# Reading changes in a nanobody against a desulfoferrodoxin-type protein

Target sequence: MEPQKMKDIFNPNDLEKKHTPVIERLGGDKVLVRVGIIPHVMEEAHYIESIELYCNKALIEKKGLKSGMPAEAEFTVVELKEEDVLMARETCNLHGYWESI

Starting nanobody (VHH) sequence: QVQLQESGGGLVQAGGSLRLSCAKSGRTFSNIIMGWFRQAPGKEREFVAAISSNSGFTNYADSVKGRFTILRDKGMNTAYLQMNSLEPEDTAVYYCAARELSGGKLSDEVFWGQGTQVTVSS

The target is a desulfoferrodoxin ferrous iron-binding domain-containing protein from Candidatus Falkowbacteria, possibly just one domain of it. The site takes in loop residues K5, I9, F10, I37, I38, E82, D84, S100 and I101, helical K17, and the strand segments V22 to R25 and V85 to M87. Numbering runs straight along each chain rather than following an antibody scheme.

All structures and outcomes here come from a prediction model, and real binding may differ. Every change is in the nanobody. Each mutant is compared with the parent sequence, the leading design at that point, and replaces it only by doing better. The first parent is the starting nanobody, which the model cannot place reliably on the target.

## S55L+V110L

What follows from putting leucine at position 55 in CDR2 and position 110 in CDR3?

The pair is predicted to be harmful. Both side chains add nonpolar bulk, but neither parent nor mutant has a dependable position on the target, so contacts cannot explain the result.

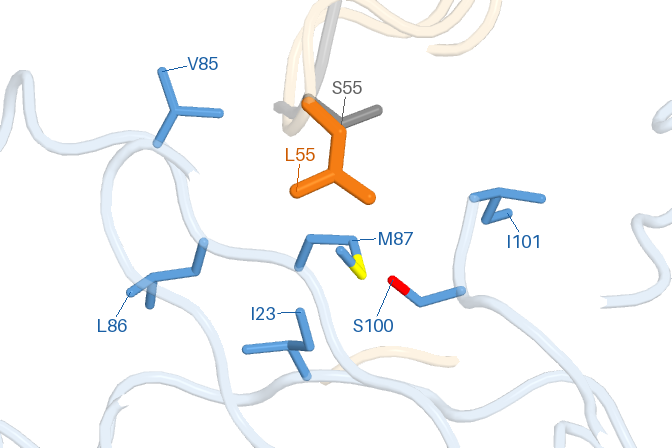
S55L near target I23, V85 to M87, S100 and I101, with the parent overlaid on the mutant's pose: old side chain gray, new one orange, target residues blue. These views use one predicted model apiece and draw its polar contacts as dashes; a bond that most other predictions lack is treated as absent in the text.

## I33M

How does the nanobody fare with methionine in place of isoleucine at CDR1 position 33?

It is more likely to bind, by the model. A defined complex emerges, with M33 resting against target I9. Methionine is hydrophobic like isoleucine but longer and unbranched, which may let it adapt to this nonpolar surface. I33M joins the parent sequence.

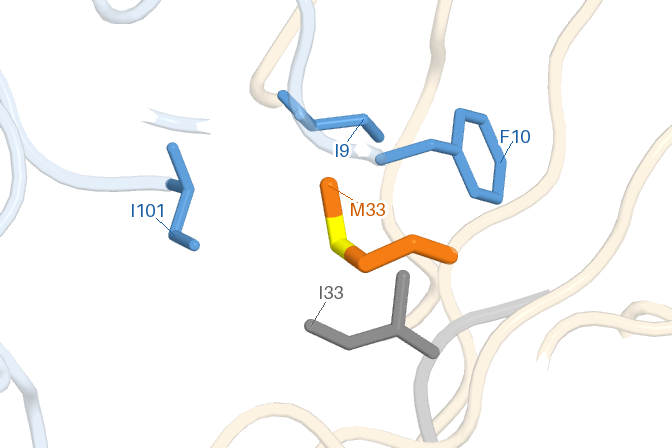
I33M beside target I9, F10 and I101.

## S55G+T58S

What happens when two CDR2 residues are each trimmed?

The changes are predicted to be harmless, though no improvement, so the parent stays. S55 hydrogen-bonds to the backbone of target I101, whereas G55 only grazes target V85. Position 58 keeps its bond to target K5, made through its own backbone and so available to either residue. The lost S55 bond appears dispensable in this pose.

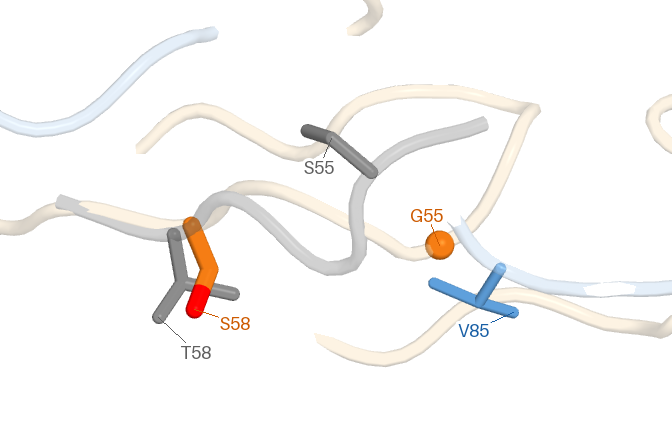
S55G+T58S and target V85, with the parent overlaid on the mutant's pose.

## T58Y+A97I

How does tyrosine at CDR2 position 58 combine with isoleucine at CDR3 position 97?

This mutant is less likely to bind, by the model, and its placement becomes uncertain. In the parent, T58 bonds through its backbone to target K5, and A97 lies against target F10. Either larger side chain could crowd the interface.

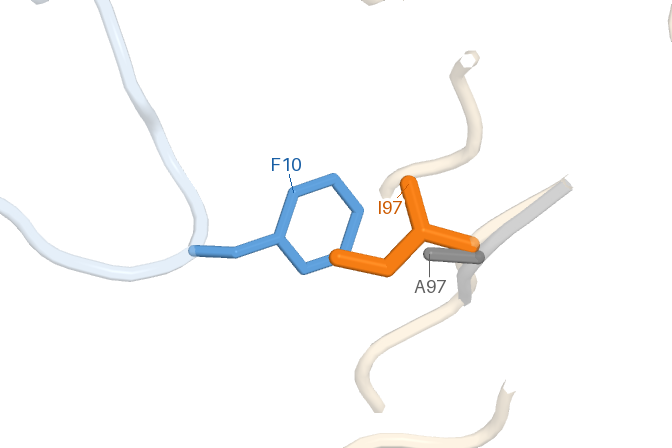
A97I by target F10, with the mutant overlaid on the parent's pose.

## G56D+A97N

What is the effect of aspartate at CDR2 position 56 with asparagine at 97?

The predicted effect is harmful, and no reliable complex remains. G56 brushes target V85 and A97 meets target F10. Both changes bring polar groups to hydrophobic neighbors, and losing glycine may also strain the loop, but their effects cannot be separated.

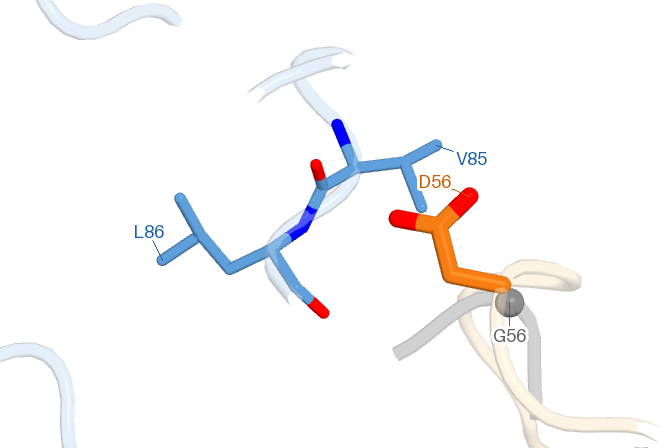
G56D near target V85 and L86, with the mutant overlaid on the parent's pose.

## S52R

How does arginine do at CDR2 position 52?

It makes binding less likely, by the model. The small S52 sits at the edge of target I101, while with R52 the nanobody has no settled position. A long, charged side chain probably finds too little room there.

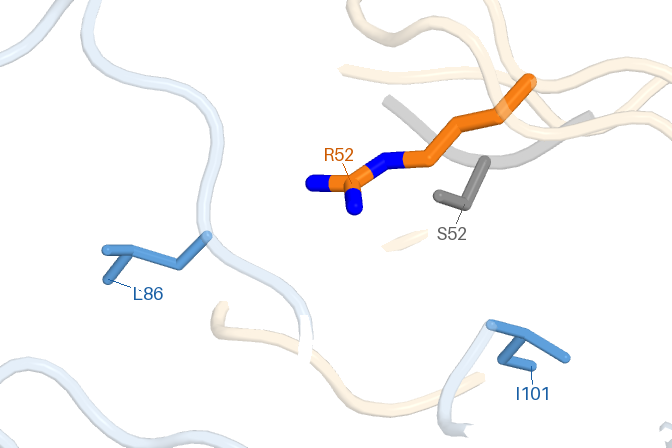
S52R near target L86 and I101.

## A97S

What does adding a hydroxyl at position 97 do?

A97S is predicted to be harmful. The parent's alanine touches the ring of target F10, and the serine mutant cannot be placed with confidence. Since the size difference is small, the result suggests that this spot prefers a nonpolar group.

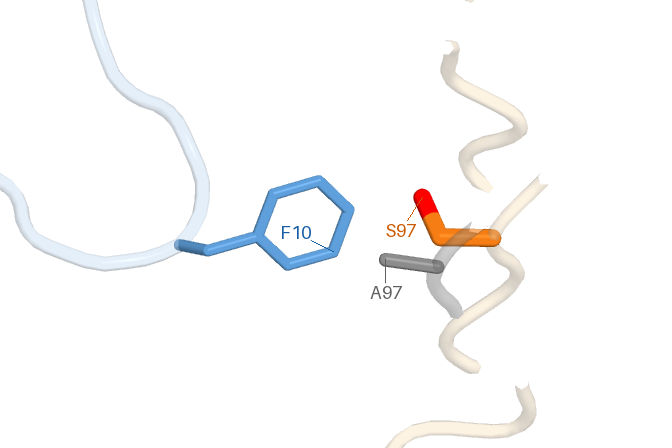
A97S beside target F10.

## S55A+N59H

How does CDR2 respond to alanine at 55 and histidine at 59?

By the model, the mutant is less likely to bind, and its pose is unresolved. Alanine lacks the hydroxyl with which S55 can bond to the target I101 backbone. Histidine replaces an asparagine that leans on target K5 and hydrogen-bonds to the target M6 backbone. Either change might be responsible.

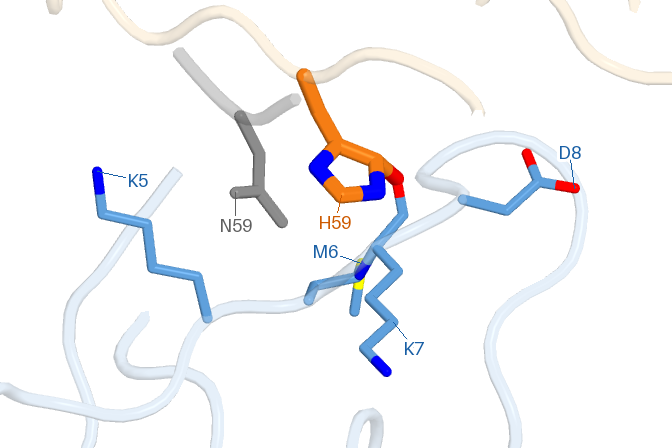
N59H near target K5, M6, K7 and D8.

## A97M+L106W

What comes of enlarging two hydrophobic residues in CDR3?

Together the changes are predicted to be harmful. A97 contacts target F10 and L106 contacts target I37, but the mutant has no dependable fit. Both replacements remain largely nonpolar, so excess size is a plausible cause at either position.

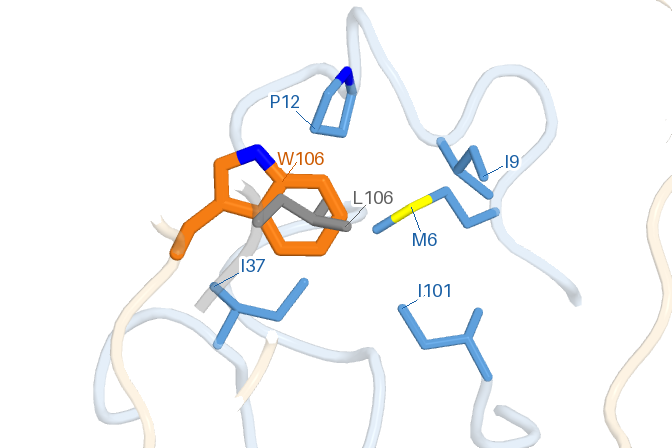
L106W among target M6, I9, P12, I37 and I101.

## M33D

How does aspartate compare with methionine at position 33?

Aspartate leaves the nanobody less likely to bind, by the model. The complex in which M33 meets target I9 gives way to an uncertain one. A short carboxylate is costly to bury against isoleucine, and both it and the original I33 lack methionine's flexible reach.

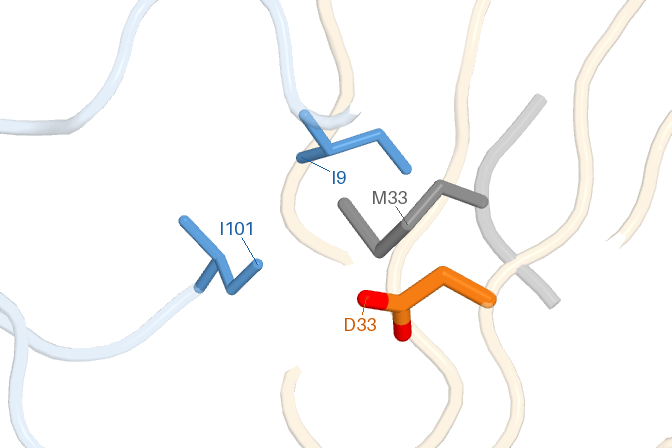
M33D near target I9 and I101.

## S55I+F57L

What do isoleucine at 55 and leucine at 57 do to CDR2?

This combination is predicted to be harmful, leaving the nanobody without a clear position. It removes both the S55 side chain that bonds to target I101 and the F57 ring that lies against target K5, I9 and I101. The mutant does not show which loss matters more.

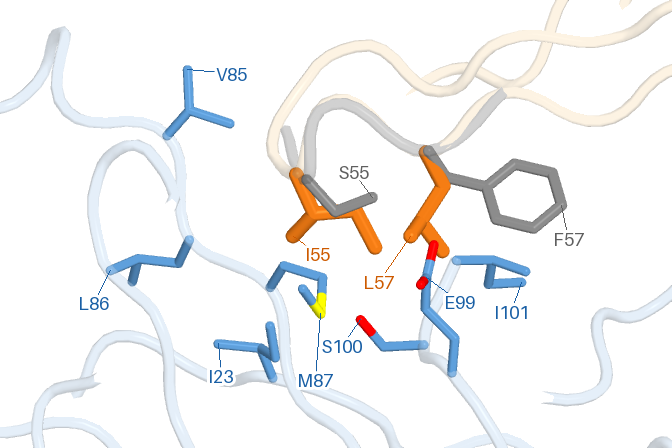
S55I+F57L near target I23, V85 to M87 and E99 to I101, with the mutant overlaid on the parent's pose.

## G104D

What happens if CDR3 position 104 carries aspartate instead of glycine?

Binding becomes less likely, by the model. G104 skims target V22, R34 and I37. Although aspartate could in principle pair with that arginine, no convincing complex forms. The loop may need glycine's small size or backbone freedom.

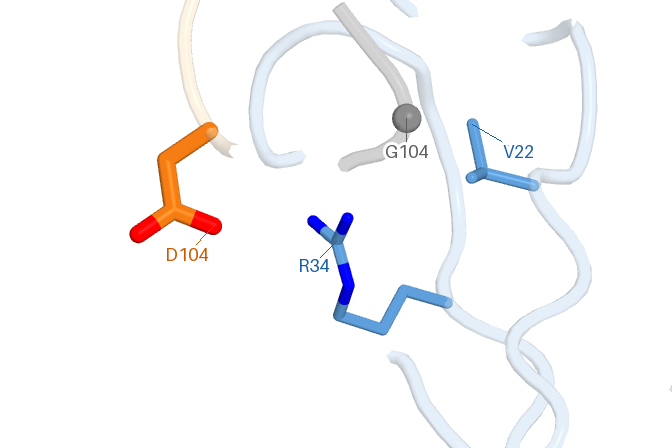
G104D by target V22 and R34, with the mutant overlaid on the parent's pose.

## F57Y

How does tyrosine compare with phenylalanine at position 57?

The swap is predicted to be harmless but brings no gain, so F57 stays. Y57 keeps the contacts with target K5, I9 and I101 and adds a hydrogen bond to the target M6 backbone. Nanobody N59 gains a bond to the target K7 backbone but stops leaning on target K5. These shifts may offset one another.

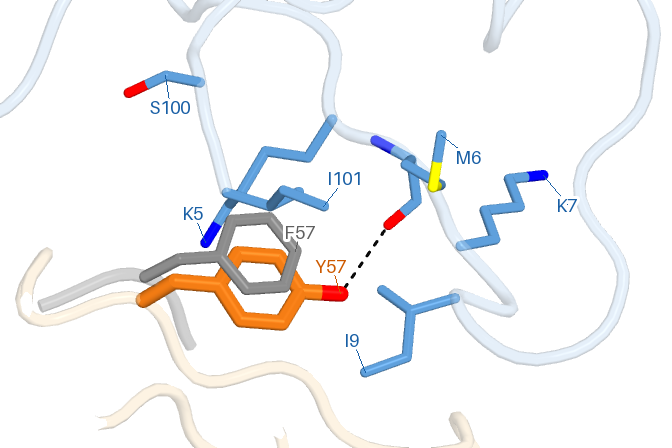
F57Y among target K5 to K7, I9, S100 and I101.

## S55Q+N59K

What is the result of glutamine at 55 and lysine at 59?

The mutant is far less likely to bind, by the model, and cannot be placed reliably. The parent's short side chains suit close approaches to the target backbone, at I101 for S55 and M6 for N59. Longer ones may overshoot, and K59 could also be repelled by target K5.

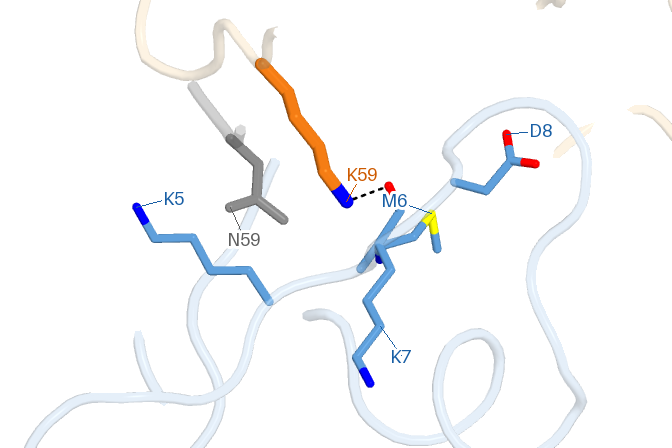
N59K near target K5, M6, K7 and D8.

## F57L+N59H

How do leucine at 57 and histidine at 59 fare together?

They are predicted to be very helpful, and the mutant becomes the parent sequence. The nanobody shifts on the target. L57 keeps target I101 but trades K5 and I9 for V85 and M87, a nonpolar surface well suited to leucine. H59 leaves target K5 and M6 for I9 and I101.

Elsewhere, nanobody N31 and S52 gain hydrogen bonds to the backbones of target I23 and I101, respectively, and M33 reaches target F10. Nanobody F37, F47 and T58 give up their contacts with target D8, K7 and K5, respectively.

Each change appears earlier in a poorer mutant that also alters S55. Those mutants may suffer from their replacement at 55, or the two changes may work best together.

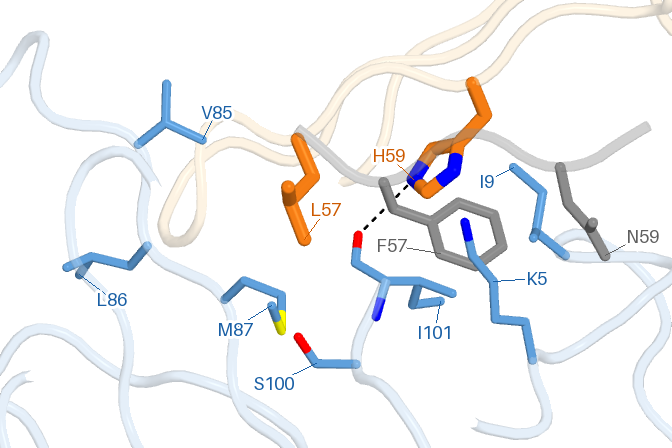
F57L+N59H among target K5, I9, V85 to M87, S100 and I101.

## N31F+G104Y

What do aromatic rings at CDR1 position 31 and CDR3 position 104 bring?

The model predicts them to be very harmful. F31 loses the N31 bond to the target I23 backbone and finds no stable partner. Y104 does gain contacts, pressing on target R34, which glycine only skims, and hydrogen-bonding to target E72.

However, nanobody N54 loses its packing with target E24 and R25 and its bond to the R25 backbone, bonding to the target I23 backbone instead. Nanobody R72 also ends up near target R25, a like charge. The disruption along this strand seems to outweigh the gains.

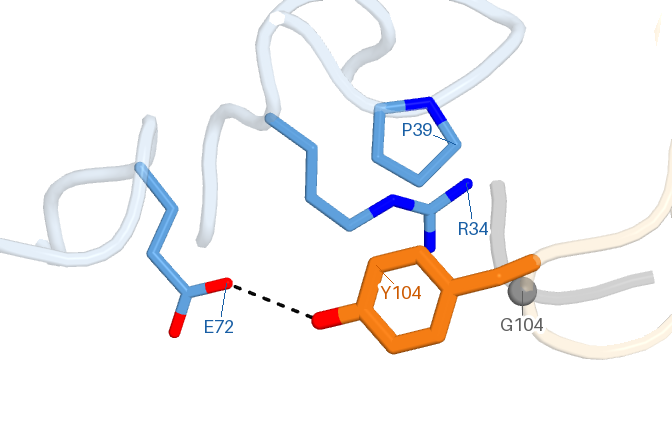
G104Y near target R34, P39 and E72.

## S55G+L106F

How does glycine at 55 combine with phenylalanine at 106?

By the model, this mutant is much less likely to bind, and its position is no longer clear. S55 now nestles against target I23 and shares a backbone-to-backbone hydrogen bond with target L86, while L106 touches target I37. Glycine, tolerated in the earlier pose, may loosen this arrangement, or phenylalanine may be too bulky.

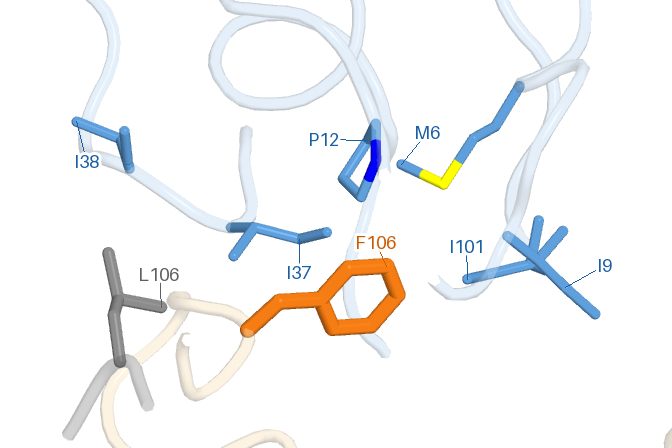
L106F near target M6, I9, P12, I37, I38 and I101, with the mutant overlaid on the parent's pose.

## H59N+R99S

What follows from restoring asparagine at 59 and placing serine at CDR3 position 99?

The pair is predicted to be helpful and enters the parent sequence. N59 keeps target I9, gives up target I101 and hydrogen-bonds to target K5. S99 still touches target F10 but loses arginine's bond to its backbone, and L57 gains target S100.

Removing a large, charged residue beside F10 may ease the fit, though neither change is tested alone. H59 is evidently not essential in this setting.

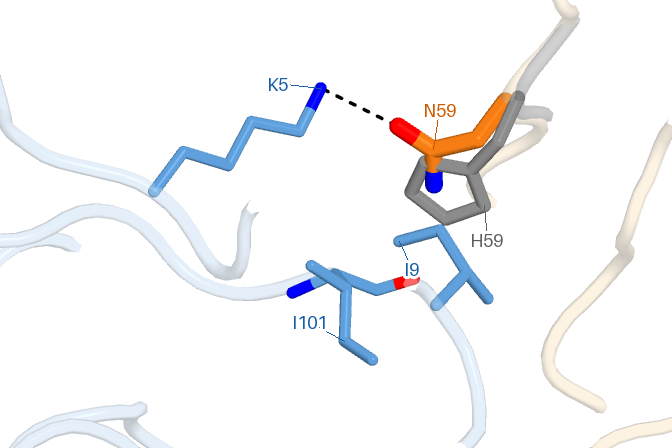
H59N near target K5, I9 and I101.

## G56D+A97Q

What is the effect of aspartate at 56 with glutamine at 97?

It is predicted to be very harmful, and the complex loses definition. G56 still grazes target V85, and A97 still meets target F10. As with G56D+A97N, larger polar groups probably suit these close, nonpolar surroundings poorly.

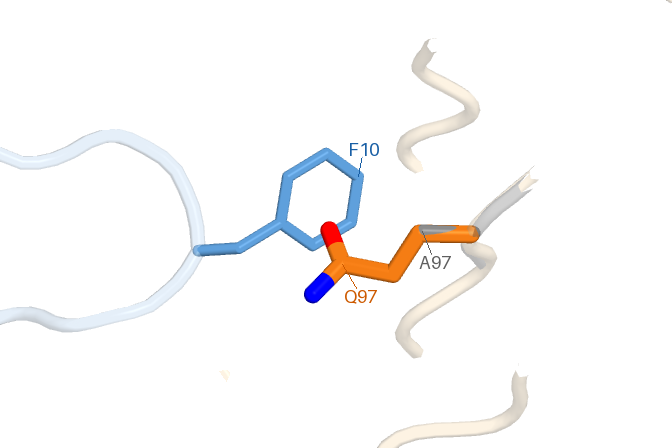
A97Q by target F10, with the mutant overlaid on the parent's pose.

## The resulting design

The best design overall is the H59N+R99S mutant, which differs from the start by I33M+F57L+R99S. By the model, it is far more likely to bind than the starting nanobody, and its interface is well defined.

Final sequence: QVQLQESGGGLVQAGGSLRLSCAKSGRTFSNIMMGWFRQAPGKEREFVAAISSNSGLTNYADSVKGRFTILRDKGMNTAYLQMNSLEPEDTAVYYCAASELSGGKLSDEVFWGQGTQVTVSS

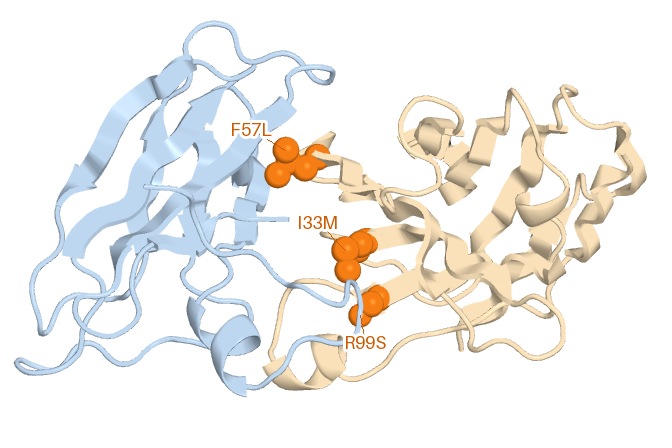
The final complex, with the target pale blue, the nanobody pale orange and side chains that differ from the start as orange spheres.

## What this target wants from a binder

The predictions favor close, mostly nonpolar packing around target I9, F10 and I101. Flexible, hydrophobic M33 reaches all of them. Nanobody F47 meets target I9, while F37, A97, S99 and V110 surround target F10. Position 97 appears to need a small, nonpolar residue: every replacement fares worse, although only serine is tested alone. Aliphatic L57 covers target V85 to M87, S100 and I101.

Around this core, the model favors short polar residues that bond to the target backbone: N31 with target I23, S52 with I101, N54 with R25 and S55, through its own backbone, with L86. Nanobody N59 bonds to target K5. Salt bridges from nanobody K74 to target E82 and from D108 to target K17 complete the interface, though no mutant tests them.

The predictions argue against aspartate at 33 or 104, arginine at 52 and serine at 97. With less certainty, since these changes come in pairs, they also disfavor aspartate at 56, bulk at 55, 97 or 106, and aromatic rings at 31 and 104. An added contact is expected to help only if the existing packing and backbone bonds are not lost in exchange for less.